# Reading a minibinder's interface with a BACON domain-containing protein

A phenylalanine in a loop, just past the end of a strand, is the landmark of this site on a BACON domain-containing protein from Bacteroidaceae. A 72-residue minibinder is modelled against it. All structures and binding effects described here come from prediction, not measurement.

Target sequence: MLISFFVSALMVACSDPDCLNRTDISDDRPEDMMEIKDCIHLSGHEVVFDNTANIDTITTGSNIWYFTGLVDYDTYEGIYTFTSDSQEDERIFQYYWISYRKIGLNTIQIIVKENLTYYSRKIKLEVCSGNFYDHISIIQKGLSK

Starting binder: MRIKRVTPTKEGDIIRAIIDYEVDGKNYESEVEMPKSAKKKEFELEIPDSDEPIEGEITLIDDRPVKIKFKR

A model of the two together, with the target as the first chain:
Amino acid sequence: MLISFFVSALMVACSDPDCLNRTDISDDRPEDMMEIKDCIHLSGHEVVFDNTANIDTITTGSNIWYFTGLVDYDTYEGIYTFTSDSQEDERIFQYYWISYRKIGLNTIQIIVKENLTYYSRKIKLEVCSGNFYDHISIIQKGLSK
Amino acid sequence: MRIKRVTPTKEGDIIRAIIDYEVDGKNYESEVEMPKSAKKKEFELEIPDSDEPIEGEITLIDDRPVKIKFKR
């Protein structure tokens, strides 16, 4: 018995988000001077953990946004997530002491491992929708002296 | 000069990173392409009126995230 599997490669190019007001764009304005509106609406921009293993959540006002990566605040050196990988719901991304994922399209779950050092550690979790970029500052304290 | 954002994509066997940066209040965009088979590539960002570009490196880690570093 032959079982035929049809693999449909749906090339779902995500539609442009509404955060670019395309009807208001003038040809005479540089794109970098265009007002870019918040179309993600993060419920908060900072999560501070004590040194213990922990979990927290941040919500979005939109379900059209993607993770871009974990990046250094000053240099933008970091680990960057491909847009195609970031679109999957419930996909867990892991880097060293942080795990994060999208739940139900509008919830960001952040999980941190225990910090056994005496130093705080800090990273930026970056998100985007179209050309609007935002981030969550994630800070985990070290052990008390 | 400031790096403003980095946007990686993959299209088939090609990795592309679009880098937006600012020099003296003006925005610039550069594109770095790398085949997956290369795994690592050095690149340069031009700085207007300077002979010293910003050097960077893109690395594909286990066919998933790309690591990007800058030398200046």

That phenylalanine is the target's F82, and binder residues P8, K10, I15, L60 and V66 gather around it. The binder's sixth strand pairs with the target's E77–Y80 strand through backbone hydrogen bonds, while its first strand lies across the target's Y76, Y80 and Y133.

Every substitution is in the binder. Each mutant is made from the running best, initially the starting binder, and compared with it.

## 1. E46K/R64L

Q: Is the E46K/R64L mutant predicted to bind more tightly than the running best?

A: No, about as tightly, so the starting binder stays. Loop residue R64 sits near the target's R91, a like charge. Leucine removes that pairing but only grazes the target's F82 and R91. Loop position 46 makes no lasting contact with either charge.

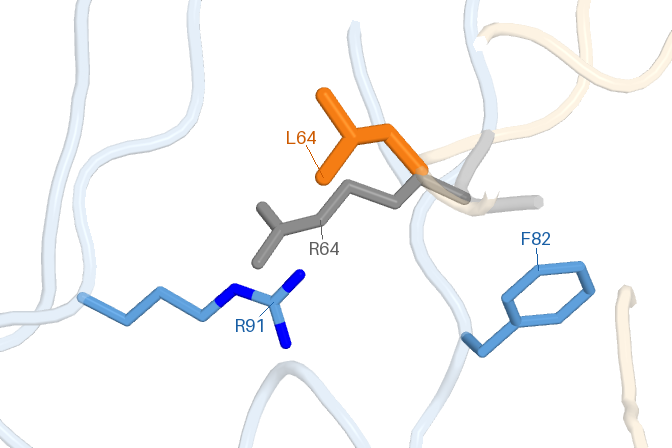
R64L beside target F82 and R91, with the old side chain gray, the new one orange and target residues blue. The close-ups each come from a single predicted structure, whose polar contacts are dashed; the discussion ignores those that don't recur across predictions.

## 2. R5Q/P8R/I61L

Q: What would you expect R5Q/P8R/I61L to do to binding strength, if anything?

A: Probably weaken it greatly, and the mutant cannot be placed reliably. In the running best, R5 lies against the target's Y133, P8 nestles against Y80 and F82, and I61 brushes I79. A long, charged arginine may suit proline's aromatic niche poorly, though its effect is not isolated.

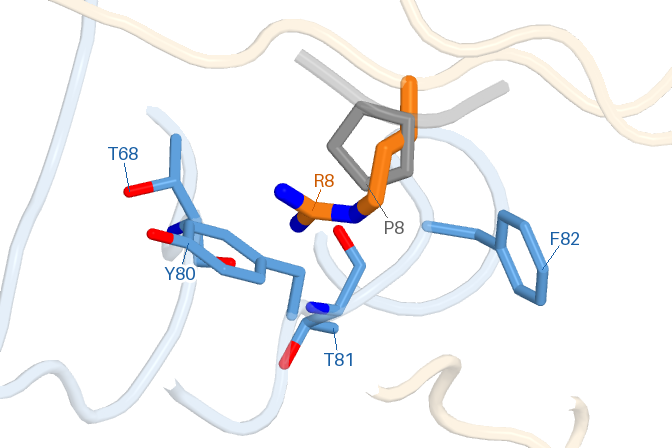
P8R laid onto the earlier design's pose, near target Y80, T81 and F82.

## 3. I3M/N27P/L60Y

Q: Is I3M/N27P/L60Y predicted to favour binding or disfavour it?

A: It strongly disfavours it, leaving no trustworthy model of the complex. I3 normally rests on the target's Y76, and L60 on its F82. N27 is away from the interface, but proline there could disrupt the binder's third strand.

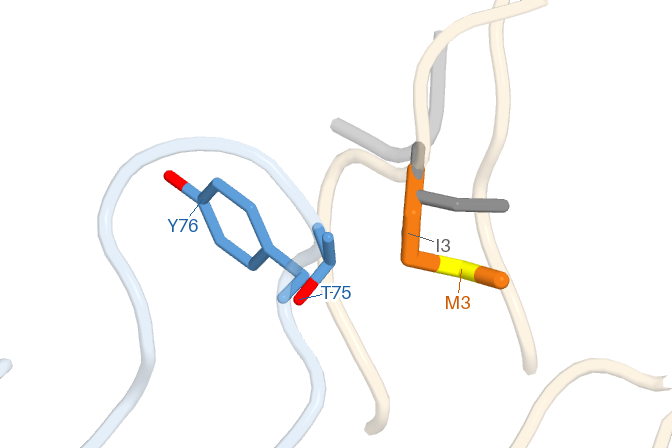
I3M laid onto the earlier design's pose, near target T75 and Y76.

## 4. V6K/N27F/F70Y

Q: Suppose someone swapped in V6K/N27F/F70Y. Would that be a predicted upgrade for binding?

A: No, a large downgrade, with the binder's position left uncertain. Lysine puts a charge where V6 meets the ring of the target's Y80, a plausible cost. F70, whose backbone bonds to the target's E77, also gains a hydroxyl, and the noncontacting position 27 becomes aromatic.

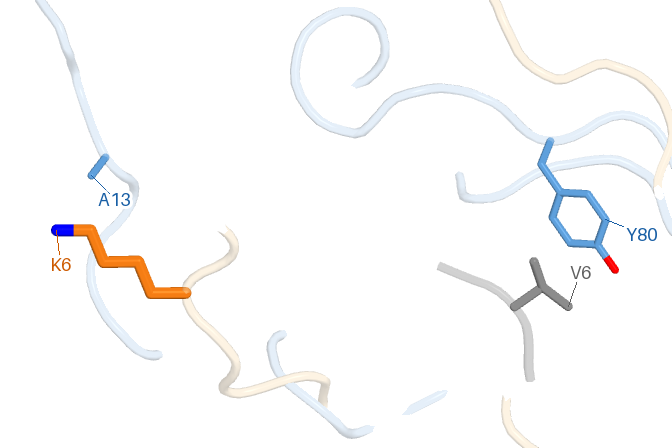
V6K laid onto the earlier design's pose, near target A13 and Y80.

## 5. A38E/R64L/V66I

Q: Is A38E/R64L/V66I predicted to bind worse than the running best?

A: No, better, and it becomes the running best. In the sixth strand, I66 keeps valine's backbone bond to the target's Y80 and its contact with F82, and now rests against Y80 too. L64 again removes the like charge near the target's R91, E38 makes no steady contact, and L60 leaves F82. Since mutant 1 gains nothing with R64L, isoleucine's extra methyl is a likely contributor, though untested alone.

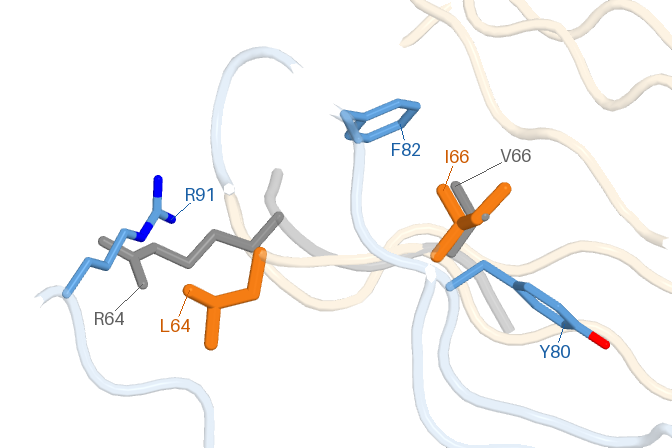
V66I and R64L with target Y80, F82 and R91.

## 6. M1F/T7K/P65V

Q: Is M1F/T7K/P65V a predicted gain-of-affinity change?

A: Yes, computed affinity improves, and all three substitutions are carried forward. V65 keeps proline's contact with the target's I79 and adds F93. F1 brushes the target's Y76, while K7 gives up threonine's hydrogen bond to Y133.

The binder shifts: D62 forms a salt bridge with the target's R91, and L64 gains a backbone bond to F82 and contact with F93. Valine suits strands better than proline does, which may help extend the pairing.

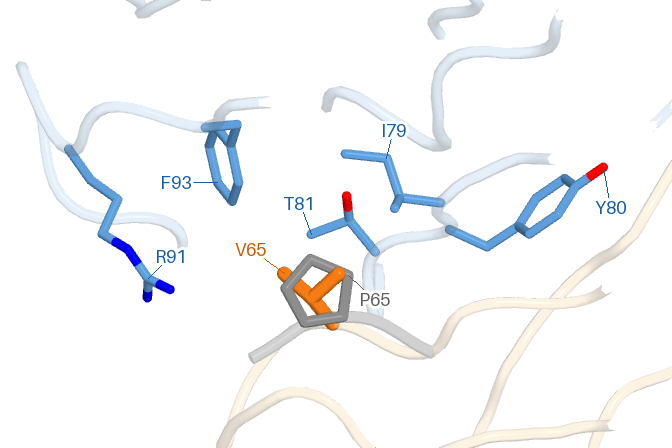
P65V with target I79, R91 and F93.

## 7. K7Q/I15M

Q: Does K7Q/I15M bind more tightly than the running best in the model?

A: No, less tightly. Q7 hydrogen-bonds to the target's Y133, which lysine only skims, and M15 keeps isoleucine's contact with F82. The binder moves, gaining backbone bonds at K4 and F70, but L64 leaves the target's F93 and K67 loses its salt bridge to E77. The new bonds apparently fail to compensate.

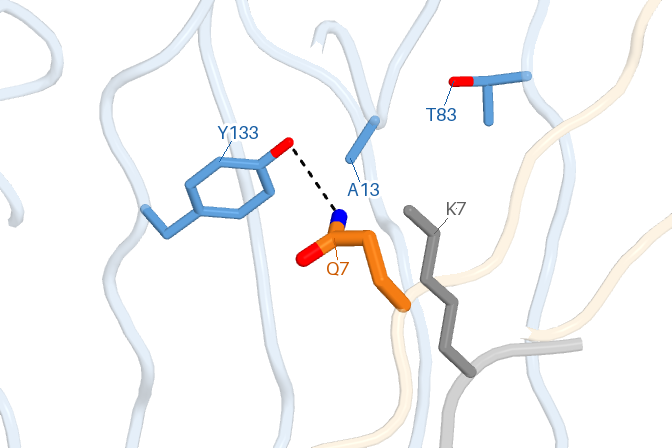
K7Q with target T83 and Y133.

## 8. I3V/L64Y/I66W

Q: What effect on binding strength would you expect from I3V/L64Y/I66W?

A: Probably a severe weakening. V3 still meets the target's Y76 and W66 still meets Y80 and F82, but Y64 loses leucine's contacts with R91 and F93. The binder shifts, loosening contacts at P8, V65 and K67. The larger rings may crowd the paired strands.

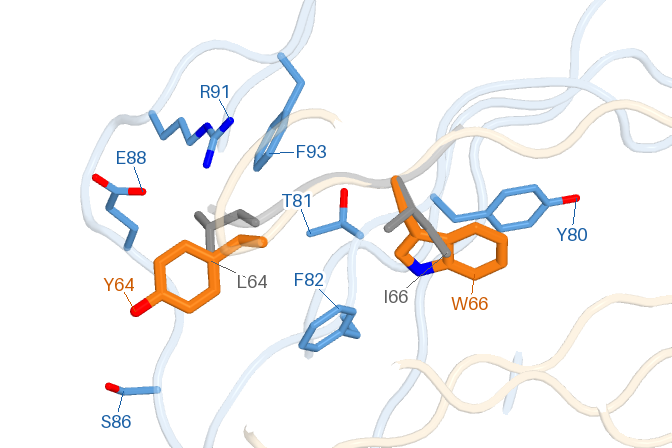
L64Y and I66W with target Y80, F82, R91 and F93.

## 9. R2Q/P8F/D62E

Q: In the model, does R2Q/P8F/D62E favour binding or disfavour it?

A: It disfavours it heavily. Q2 loses arginine's contact with the target's Y76, and F8 keeps Y80 and F82 but drops T81. E62, though still acidic, loses aspartate's salt bridge to the target's R91, suggesting that side-chain length matters. The binder also shifts, and L64, I66 and K67 lose contacts.

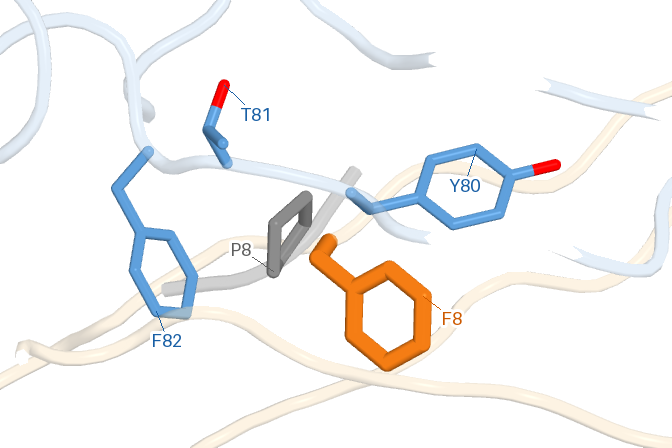
P8F with target Y80, T81 and F82.

## 10. F1M/E52P/V65T

Q: Would swapping in F1M/E52P/V65T upgrade predicted binding?

A: No, more of a wash, and the running best stays. T65, shaped like valine but polar, keeps the target's I79 and loses F93. M1 gives up a faint contact with the target's Y76, and loop position 52 stays clear. F70 gains a backbone bond to the target's E77 as K67 loses its salt bridge there, so the changes may offset.

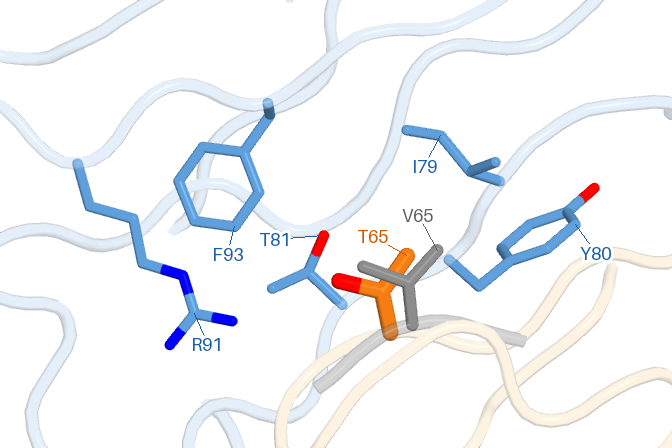
V65T with target I79 and F93.

## 11. D63W/L64I/I68F

Q: Is D63W/L64I/I68F expected to bind worse than the running best?

A: Yes, much worse. I64 loses leucine's backbone bond to the target's F82 and merely skims R91 and F93. Branching close to the backbone may fit this loop badly. W63 is peripheral, like the aspartate it replaces, and F68 preserves isoleucine's contacts with the target's G78 and Y80.

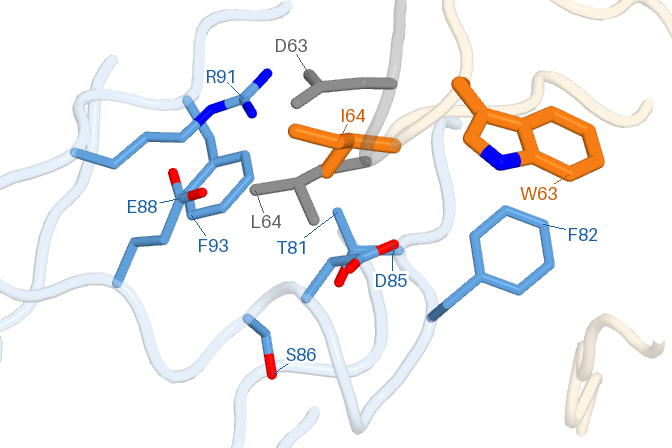
L64I and D63W with target F82, D85, R91 and F93.

## 12. R5I/V6A

Q: Is R5I/V6A a gain-of-affinity change in the model?

A: No, it reduces predicted affinity. Position 5 trades the target's Y133 for Y76, and alanine hardly reaches Y80, which valine covers. Less nonpolar contact with that ring is a reasonable explanation, though losing the arginine could matter too.

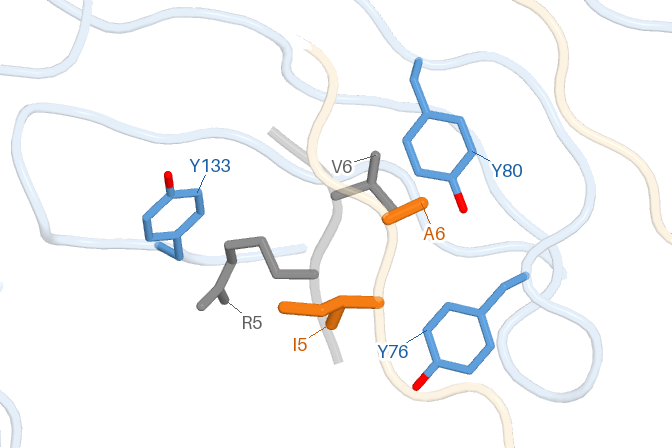
R5I and V6A with target Y76, Y80 and Y133.

## 13. I3L/K10V/F70K

Q: Is I3L/K10V/F70K computed to bind more tightly than the running best?

A: No, far less tightly. L3 and V10 retain contact with the target's Y76 and F82 respectively, but K70 abandons the Y76 ring that phenylalanine leans on. The binder shifts, breaking L64's backbone bond to the target's F82 and K67's salt bridge to E77. F70 may help anchor the strand's end.

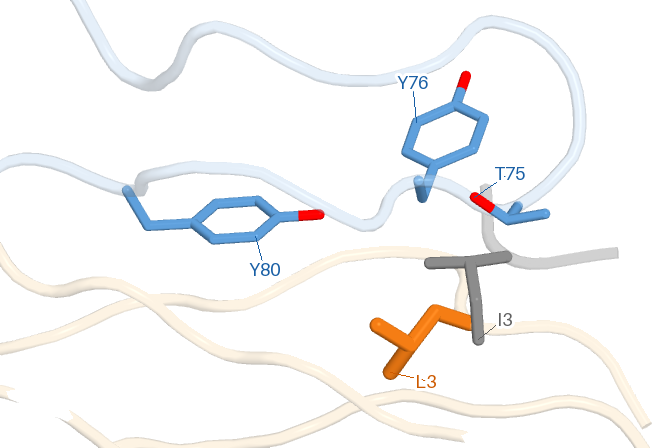
I3L with target T75, Y76 and Y80.

## 14. K10E/I15A/L64K

Q: What would you expect K10E/I15A/L64K to do to binding?

A: Probably weaken it. All three new residues touch the target's F82, and K64 keeps the backbone bond there. However, K64 loses leucine's contacts with the target's R91 and F93, and V65 leaves I79 and F93. Despite a new backbone bond at F70, the charges may be ill placed: E10 near the target's acidic D85, and K64 near its basic R91.

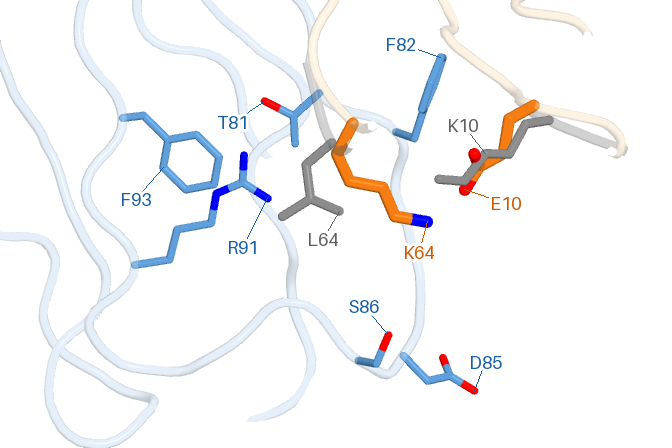
L64K and K10E with target F82, D85, R91 and F93.

## 15. K67R/R72P

Q: Is K67R/R72P expected to favour binding or disfavour it?

A: It favours it, and this mutant becomes the running best. R67 keeps lysine's salt bridge to the target's E77 and adds contact with I79, while giving up a hydrogen bond to Y96. Terminal P72 rests on the target's Y76, as arginine does. K69 now also bridges to the target's E77, and R2 and I3 engage Y73. Arginine's reach may help it span acidic and nonpolar neighbours, but neither substitution is tested alone.

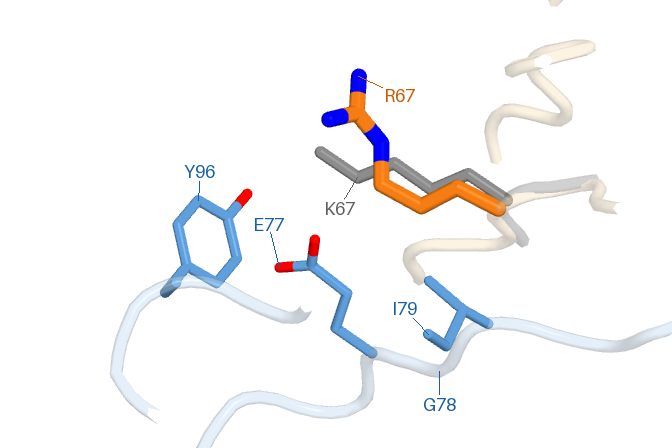
K67R with target E77, I79 and Y96.

## 16. R5N/K10S/F70I

Q: Suppose R5N/K10S/F70I is swapped in. Is that a predicted upgrade?

A: No, a steep downgrade. N5 loses arginine's salt bridge to the target's E126 and its contact with Y133. S10 still touches the target's F82 but lacks lysine's bridge to D85, and I70 loses the backbone bond to Y76. R2 and I3 also release the target's Y73. Short, neutral side chains seem unable to replace the long basic ones.

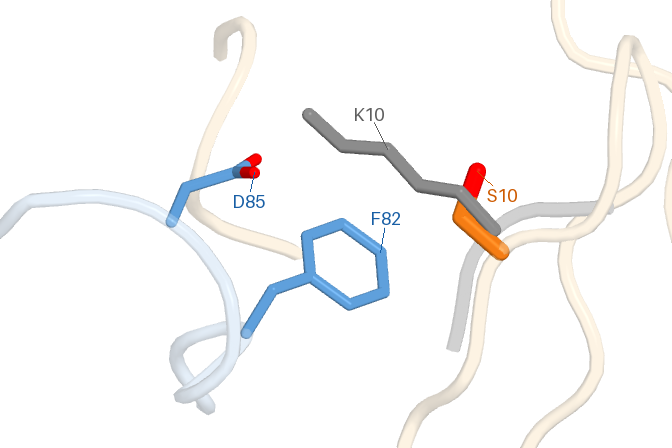
K10S with target F82 and D85.

## 17. L64R/I66V/R67P

Q: Is L64R/I66V/R67P worse than the running best in predicted binding?

A: Yes, far worse, and no convincing arrangement emerges. R64 and V66 restore starting residues beside the target's R91 and Y80. Proline is the newcomer: it cannot make R67's salt bridge to the target's E77 and may distort the pairing strand.

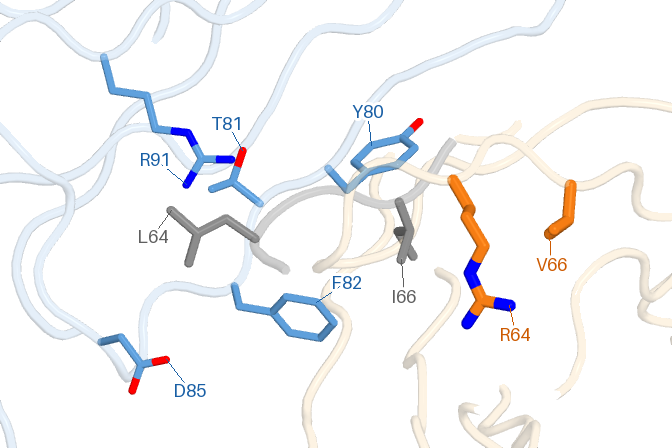
L64R and I66V laid onto the earlier design's pose, near target Y80, F82 and R91.

## 18. R67S/K69E/F70Y

Q: Is R67S/K69E/F70Y expected to gain affinity?

A: No, predicted affinity falls sharply, and the binder's placement is unresolved. The positive charges at 67 and 69 that pair with the target's E77 disappear, and E69 could repel it. F70Y, at the position bonded to the target's Y76, also occurs in mutant 4, so it may share responsibility.

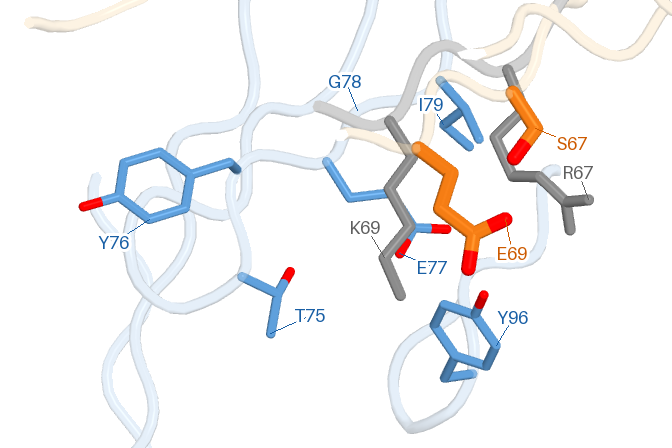
R67S and K69E laid onto the earlier design's pose, near target Y76, E77 and I79.

## The overall best

Mutant 15 is the overall best, carrying M1F/T7K/A38E/R64L/P65V/V66I/K67R/R72P. It is predicted to bind far better than the starting binder, with a confidently modelled interface.

Final binder: FRIKRVKPTKEGDIIRAIIDYEVDGKNYESEVEMPKSEKKKEFELEIPDSDEPIEGEITLIDDLVIRIKFKP

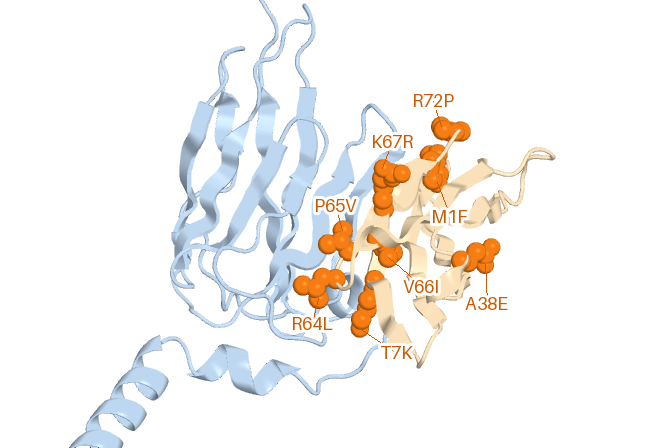
The final complex, with the target pale blue, the binder pale orange and side chains that differ from the start as orange spheres.

## What this target wants

The predictions favour an extended strand pairing, with binder positions 64, 66, 68 and 70 making backbone bonds to the target's F82, Y80, G78 and Y76. Moderate nonpolar side chains suit its first half: leucine at 64, valine or possibly threonine at 65, and isoleucine at 66 and 68. Binder I3, V6, P8 and I15 cover the target's aromatic Y76, Y80 and F82, and phenylalanine is the best-supported choice at 70.

Around this core, the models favour complementary charges: binder R67 and K69 for the target's E77, R5 for E126, K10 for D85, and D62 and D63 for R91.

They argue against bulky rings at 8, 64 and 66, a charged or very small residue at 6, a positive charge at 64, proline in the pairing strand, and loss of the basic residues facing the target's acids. Because every mutant combines substitutions, these position-by-position preferences remain inferences.